Side-chain changes in a minibinder against a cupin domain

Target sequence: MIPIISSLWLLKDNANFIIVLRLDTINIIRNTINIIRKLQKRYANRMTDNYLNKIINPNQTITYSPGTIVSKIIYKNKHTILTLFALDAEQSIAEHTTPFDAMIHVLDGEVKLTIGGIIKAVKANESIIMPANIPHALYAEQRFKILLVMMK

Starting binder sequence: SLEEMLARLLLFKDYLQSKFNSGYWPVKVDFDEDDPDAIVVIFKDKDGKYLVSHLYEDGTAKQRRV

Modelled complex:
Amino acid sequence: MIPIISSLWLLKDNANFIIVLRLDTINIIRNTINIIRKLQKRYANRMTDNYLNKIINPNQTITYSPGTIVSKIIYKNKHTILTLFALDAEQSIAEHTTPFDAMIHVLDGEVKLTIGGIIKAVKANESIIMPANIPHALYAEQRFKILLVMMK
Amino acid sequence: SLEEMLARLLLFKDYLQSKFNSGYWPVKVDFDEDDPDAIVVIFKDKDGKYLVSHLYEDGTAKQRRV
Repeated sequence: MIPIISSLWLLKDNANFIIVLRLDTINIIRNTINIIRKLQKRYANRMTDNYLNKIINPNQTITYSPGTIVSKIIYKNKHTILTLFALDAEQSIAEHTTPFDAMIHVLDGEVKLTIGGIIKAVKANESIIMPANIPHALYAEQRFKILLVMMK
Repeated sequence: SLEEMLARLLLFKDYLQSKFNSGYWPVKVDFDEDDPDAIVVIFKDKDGKYLVSHLYEDGTAKQRRV
């Protein structure tokens, strides 16, 4: 029987994200640190190789789910994150800022995108580059799929 | 296993950071008995509202409000 983890504490360490779990014994804590070090080395500067050198159809790679926002990372390196999103109707991504320019390319449907208080409708096969540090929000009047390209 | 859970959380490091930056705190991390492929993270905001995310090994996250 695996012990129930009562809480998860998220800690920032040297500009890295480290998860510290509360455990009952020192041996579990020491083993956890070794596992974390192995996993951090595995993921340091790692690109997901699931799609590298493979032909993908982005529309077929992500599937809508009722009442949800679905996201899927398909590529990540030091400078770039490629993420697919599928939003069911009525779902929204609340207004926020990011410190990076990002491109939205619409794969299916239409997104109501608010950038700097201005609403734009972006349709399938259209793209828009959202500037860093400008508030933006996404709304699915009808369901949509996008490819997000984050340029760090 | 603990290793599996930690590997999944590291895979979703940027996703989890984004939720934290948006004002969501993770309050529970567990395996889902009804969906053995998923790790469930439950978040709570300062207003007491919950967000539930299912995190999959293939990099898929499914998010819903409760």

The target was a cupin domain-containing protein from Candidatus Kentron sp. LFY, possibly a single domain of it. The first helix of the 66-residue binder lay against target F17, L21, I35, L39 and Y43, with D14 forming a salt bridge to target K76. In the binder's fourth strand, G59, A61 and Q63 made backbone hydrogen bonds to target I73, S71 and I69, while D58 in the preceding loop paired with target K72. Residues belong to the binder unless labelled as the target's. All structures and effects on binding described here were computed, not measured.

1. Together, E3D, L9T, L10M and V29I were predicted to weaken binding greatly relative to the starting design. The binder adopted a different pose, in which D3 and M10 lost their predecessors' contacts with target I35 and L39. T9 and I29 took up those surfaces, apparently without compensating.

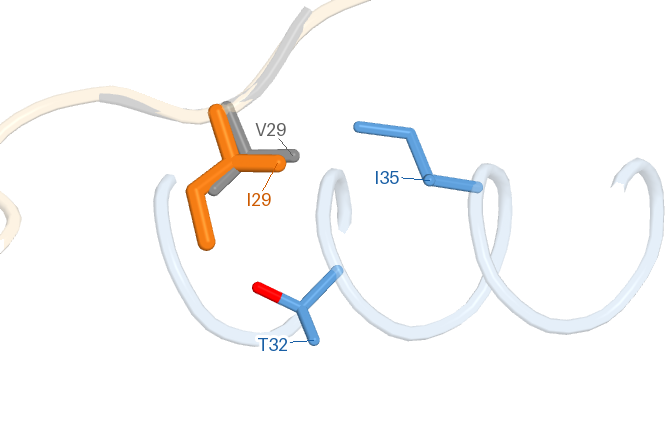
V29I near target T32 and I35, with the old binder laid onto the new pose, the old side chain gray, the new one orange and target residues blue. Throughout, dashed lines are the polar contacts of just the one model drawn; a bond that most other predictions lack is treated as absent in the text.

2. With L11G, D58E, A61G and K62R, predicted binding was sharply reduced. No reliable pose emerged. Glycine removed the side chain that had rested on target Y43, and added flexibility to both the helix and the pairing strand, which may have loosened them.

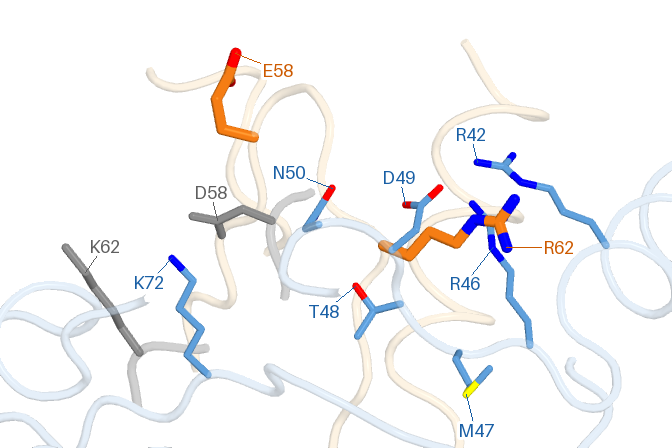
D58E and K62R laid onto the earlier pose, near target R46, D49 and K72.

3. K13I, Y15F, V29I and R64L were predicted to weaken binding severely. Of the original residues, only K13 had made a substantial contact, with target F17. All four replacements were hydrophobic, yet the model could not place the binder with confidence, and the contacts do not explain why.

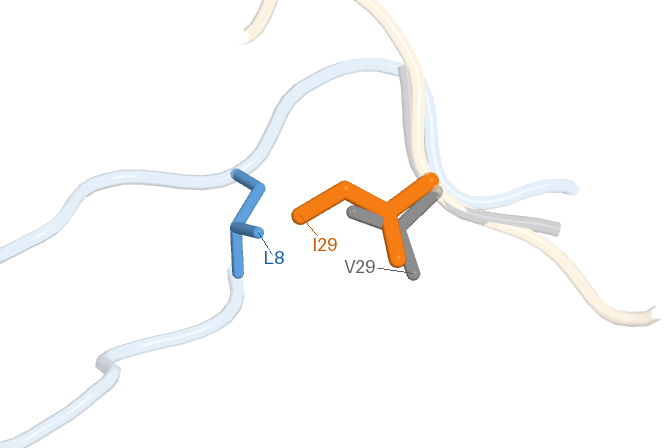
V29I laid onto the earlier pose, near target L8.

4. Predicted binding was much reduced by L6I and T60P. The binder's position became uncertain. L6 had lain against target L21 and I35, and isoleucine is less suited to a helix. Proline lacks a backbone NH and may have distorted the strand between two residues bonded to the target.

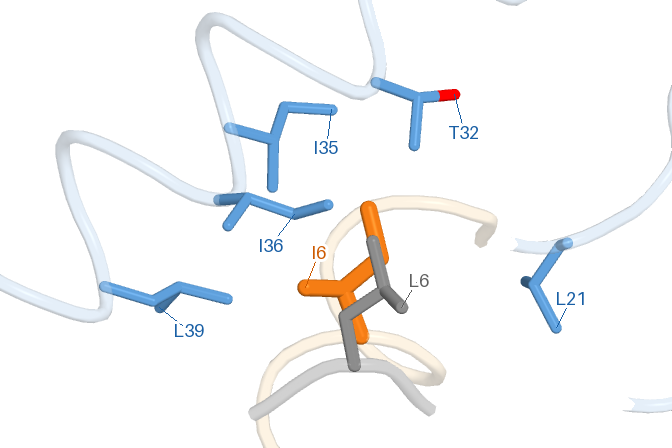
L6I laid onto the earlier pose, near target L21, I35 and L39.

5. The combination of E3D, D58G, G59A and R64I was predicted to weaken binding greatly. It produced no dependable pose. Glycine at 58 could not form the salt bridge to target K72, one possible cause among several.

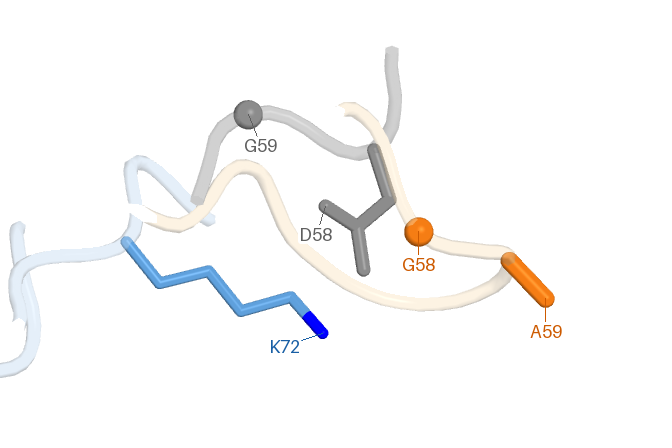
G59A and D58G laid onto the earlier pose, near target K72.

6. For A7Y, L11K, A61S and Q63S, predicted binding was reduced. Y7 reached target Y43 as well as L39, and S61 added a hydrogen bond to target S71. However, K11 gave up leucine's packing on target Y43 and only grazed target R46, a like charge. The shifted pose also broke the bond between G59 and target I73, and these losses seemingly outweighed the gains.

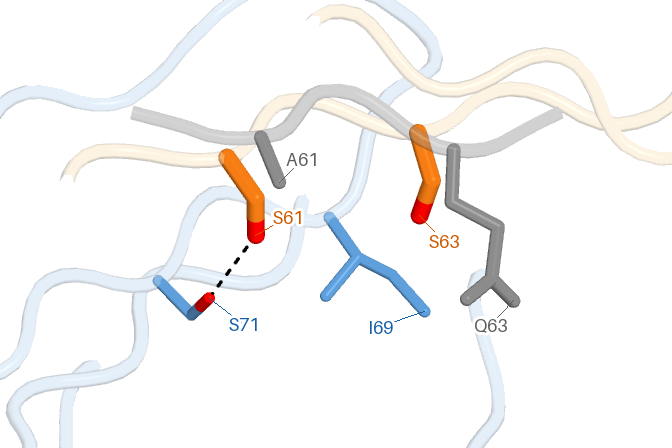
A61S and Q63S beside target I69 and S71.

7. L2S, L10N, V29F and Q63Y were predicted to weaken binding considerably. Y63 kept its backbone bond and added packing on target I69. Polar N10, though, lay against target Y43 instead of L39, and G59 lost its bond to target I73 as the binder shifted.

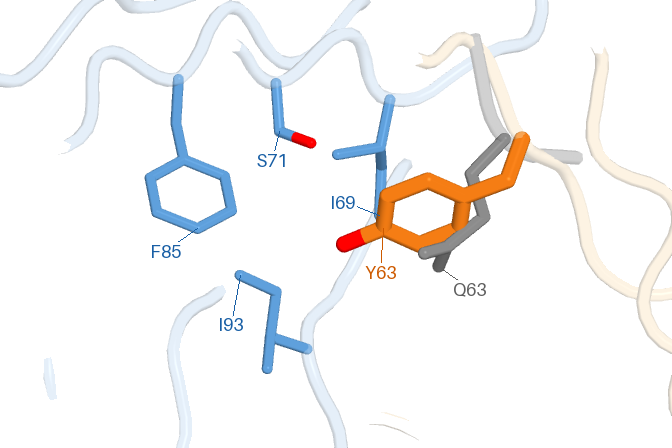
Q63Y near target I69, F85 and I93, with the old binder laid onto the new pose.

8. D58E and G59A left predicted binding far lower. No trustworthy pose was found. Glutamate retained the charge that had paired with target K72, so the extra side-chain length or the loss of glycine's backbone freedom may have mattered.

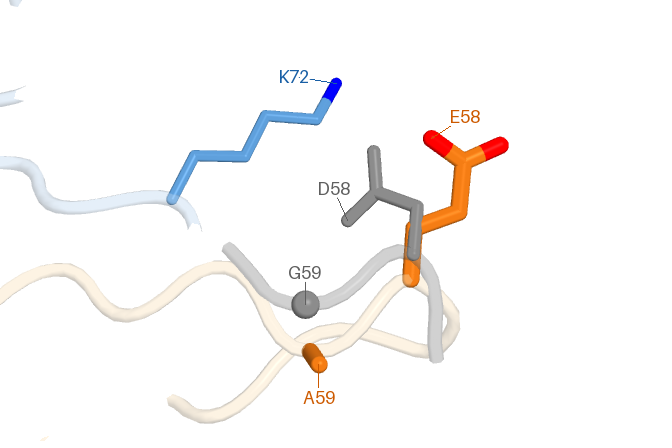
G59A and D58E laid onto the earlier pose, near target K72.

9. L10H with P26D was predicted to weaken binding greatly. The binder settled elsewhere, with neither new residue in steady contact. P26 had scarcely reached target L8, whereas L10 had packed on target L39, a nonpolar partner that probably suited leucine better than histidine.

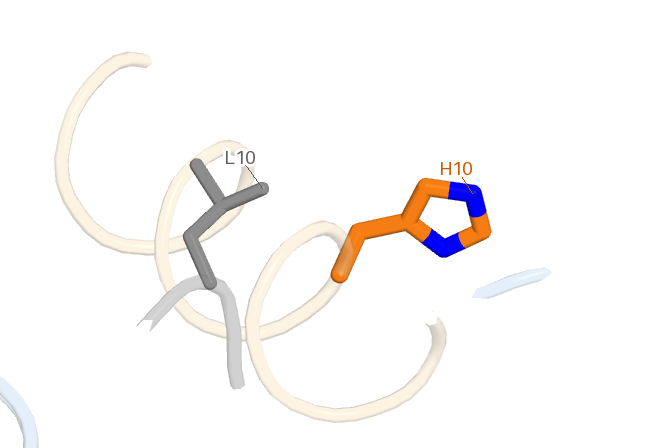
L10H with the old binder laid onto the new pose, where no target residue is near enough to be drawn.

10. After A7I and Q63L, predicted binding was essentially unchanged. I7 stayed on target L39, L63 added packing on target I69, and a shift brought L11 onto target M47. Losing the bond from G59 to target I73 may have offset these gains. The starting design was retained.

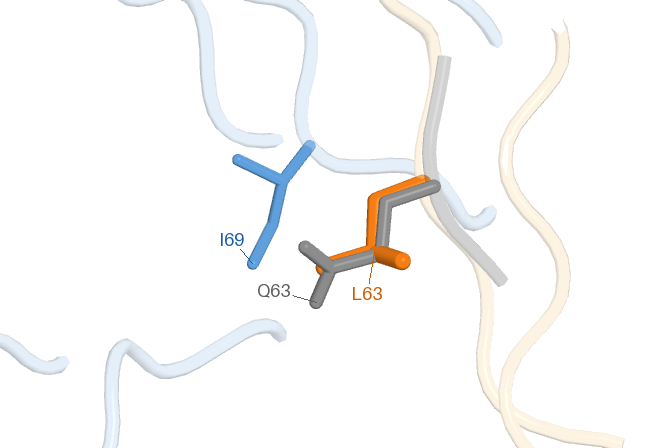
Q63L beside target I69.

11. S22Q and V27I were predicted to strengthen binding. Serine had made no lasting contact, but the longer glutamine reached target A94 and H96, extending the interface at the far end of the helix. I27 did not engage the target, and the pose shifted to put L11 on target M47. Q22 was the likelier contributor, although neither change was tested alone. Both were carried forward in the best design so far.

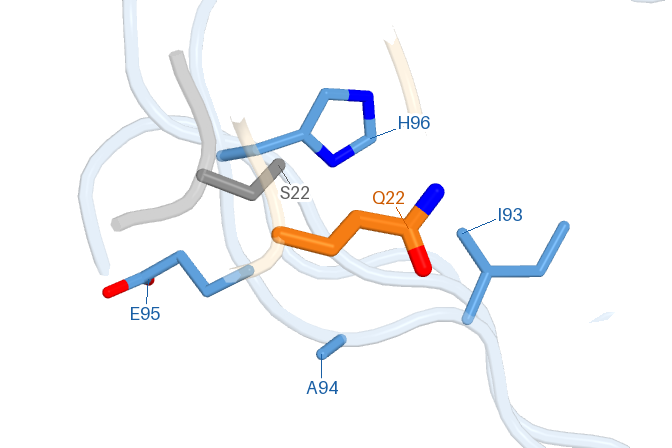
S22Q beside target I93, A94, E95 and H96.

12. Adding D14E, V29A, E57K and Q63F improved predicted binding. A29 gained packing on target L8, while R64 left target T68. The other three kept their partners: E14 bridged target K76 and K152 and lay on target I81, K57 held target T48, and F63 bonded to and packed on target I69. An aromatic ring may have covered that isoleucine better, and lysine may have been more favorable than glutamate near target D49, but the credit could not be divided. This became the best design so far and the basis for subsequent changes.

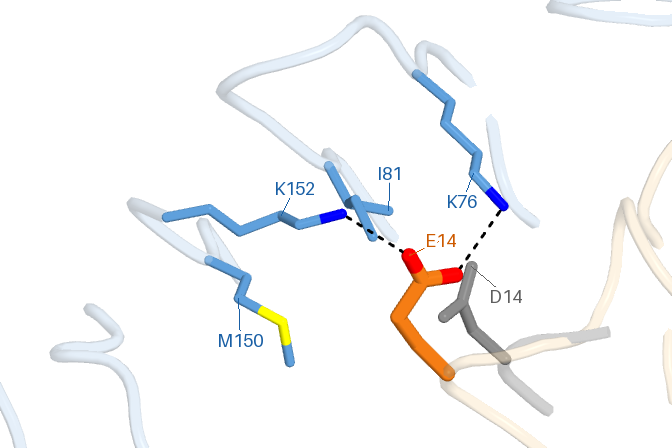
D14E among target K76, I81, M150 and K152.

13. L9H, L10V, E14D and Y50F were predicted to weaken binding. L10 had spanned target I36, L39 and Q40, but the shorter valine reached only the last, and H9 left target L8. Q22 also slipped off target A94. D14 kept both salt bridges and F50 stayed clear of the target, so lost packing was the more plausible cause.

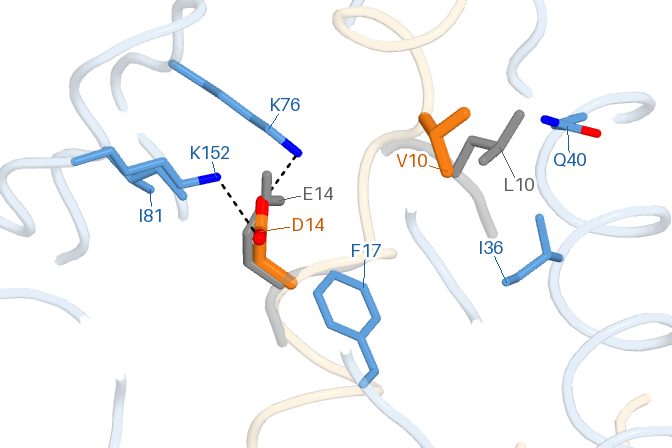
L10V and E14D near target I36, Q40, K76 and K152, with the old binder laid onto the new pose.

14. K28Q, K57R, G59A and K62L left predicted binding about the same. A59 preserved the backbone bond to target I73 and added packing, and L62 extended from target V70 to T68. Against this, R57 lost target T48 and F12 lost target I73. Alanine was thus tolerable at 59 in this setting, but the changes were not kept.

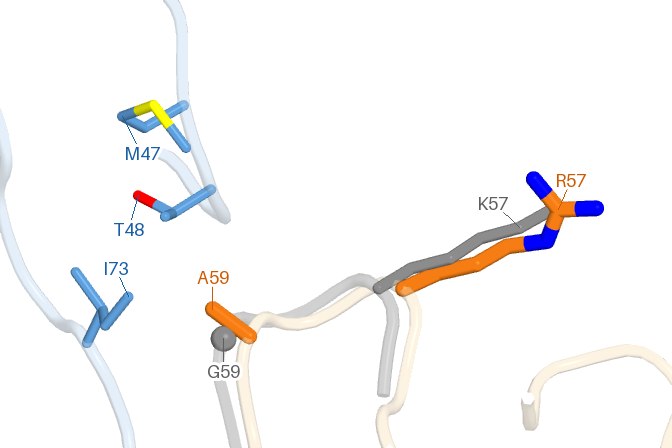
G59A and K57R near target M47, T48 and I73.

15. With E3Y, Q22N, W25Y and D58W, predicted binding was greatly reduced. W58 lay on target R46, giving up the salt bridge to target K72 and the hydrogen bond to target T48. Removing an acid near target D49 was evidently not enough to compensate. The shorter N22 exchanged its bond to target A94 for one to T97, and Y3 moved from target L39 to T32 and I35.

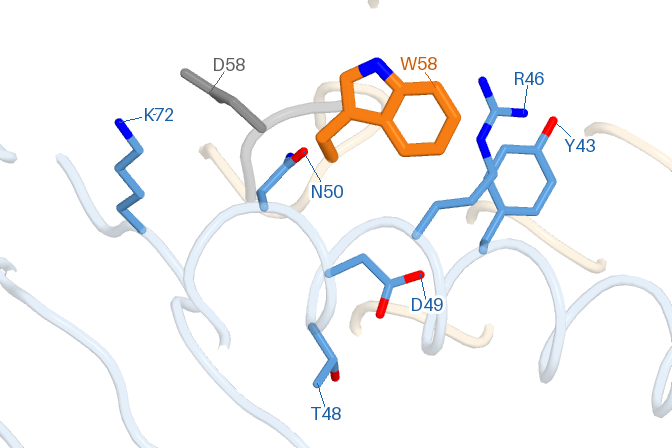
D58W near target R46, T48, D49 and K72.

16. L10F, L11I, Y24W and A29Q were predicted to weaken binding severely. F10 traded target I36 and L39 for Y43. L11 had packed on target M47 and I73 and bonded to target K76, whereas I11 made only glancing contacts, and Q29 left target L8. Both leucine replacements were hydrophobic, suggesting that shape also mattered.

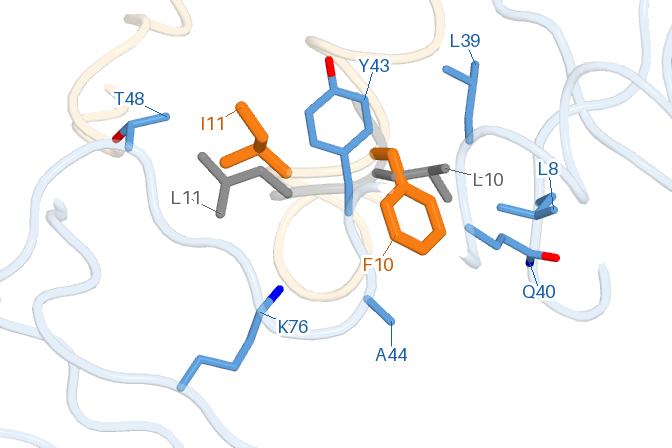
L10F and L11I near target L39, Q40, Y43 and K76.

17. Predicted binding fell steeply with A7E, L10V, K28S and R65L. E7 gained a salt bridge to target R42, but V10 exchanged target I36 for Y43. As the pose shifted, L11 lost target M47 and its bond to target K76, and F12 left target I73. The new charge pair apparently did not make up for this rearrangement.

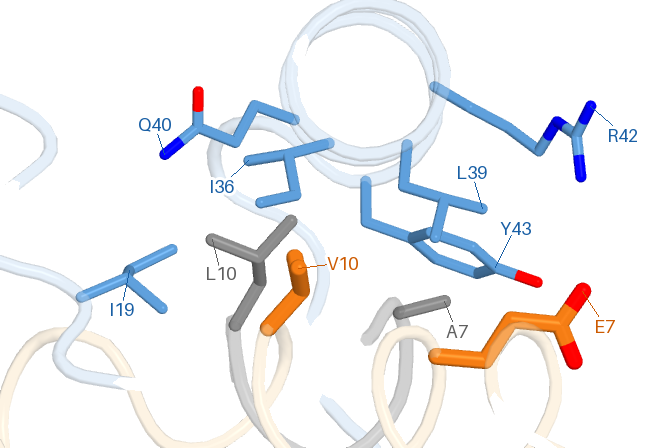
L10V and A7E near target I36, L39, R42 and Y43.

18. L11P and F12M were predicted to weaken binding greatly. P11 retained the backbone bond to target K76, but packing on target M47 and I73 was lost, and M12 made no stable contact. Proline may also have bent the helix, consistent with L6 leaving target L39 and E14 losing target K152.

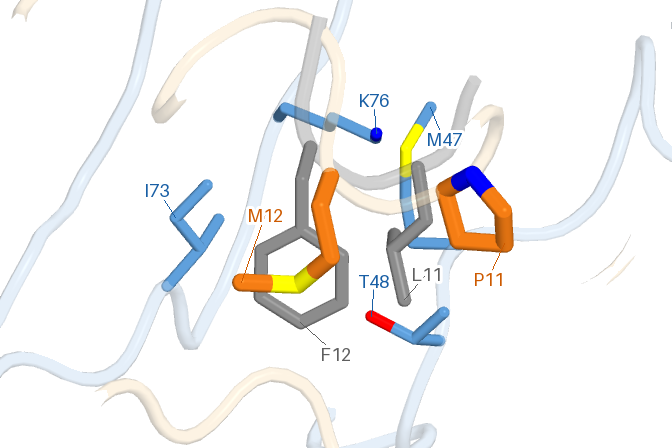
L11P and F12M near target M47, I73 and K76.

19. F12M, L16R, Q22W and K62W gave much reduced predicted binding. The model found no convincing pose. The changes replaced the ring that had rested on target I73 and put bulky tryptophans at positions facing target A94, H96 and V70, so lost packing or crowding could have been responsible.

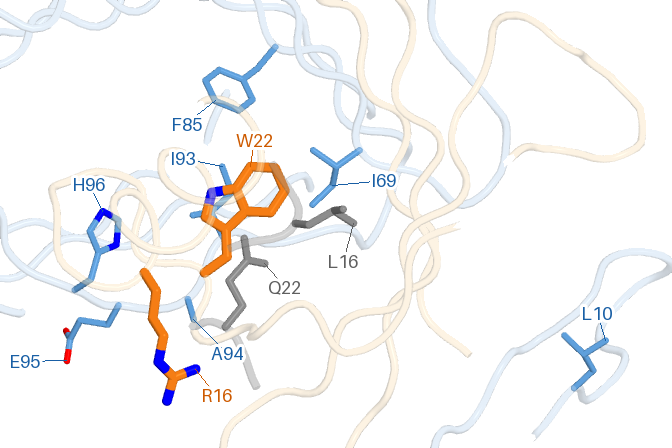
Q22W and L16R laid onto the earlier pose, near target L10, I93, A94 and H96.

Design 12 was the best overall, carrying D14E, S22Q, V27I, V29A, E57K and Q63F. Its predicted binding was far stronger than that of the starting design, and its interface was modelled with confidence.

Final binder sequence: SLEEMLARLLLFKEYLQSKFNQGYWPIKADFDEDDPDAIVVIFKDKDGKYLVSHLYKDGTAKFRRV

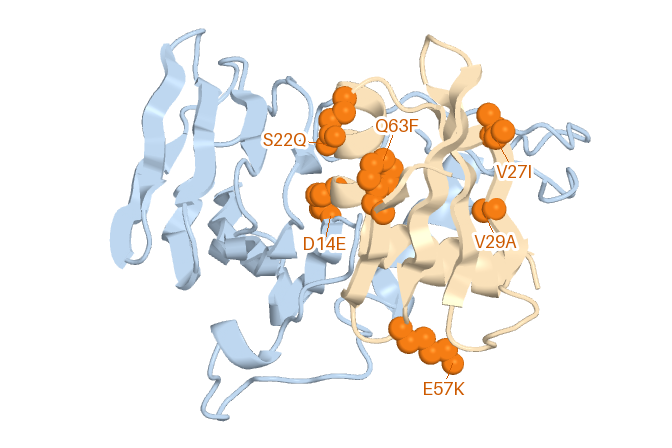
The final complex, with the target pale blue, the binder pale orange and side chains that differ from the start as orange spheres.

The predictions favored a helix and a pairing strand acting together, although grouped changes made each position's role an inference. On the helix, they favored leucines at 6 and 10 against target L39 and its neighbors, leucine at 11 against target M47 and I73, and phenylalanine at 12 against target I73. An acid at 14 suited target K76 and K152, glutamine at 22 reached target A94 and H96, and alanine at 29 fitted against target L8. Along the strand, they favored unbroken backbone bonds from 59, 61 and 63 to target I73, S71 and I69, with a nonpolar side chain such as phenylalanine at 63 and aspartate at 58 facing target K72. Every design that replaced L10, L11, F12 or D58 had weaker predicted binding, even when the replacement was chemically similar. The predictions also argued against introducing proline into the helix or pairing strand, and against gaining an isolated contact at the cost of established packing.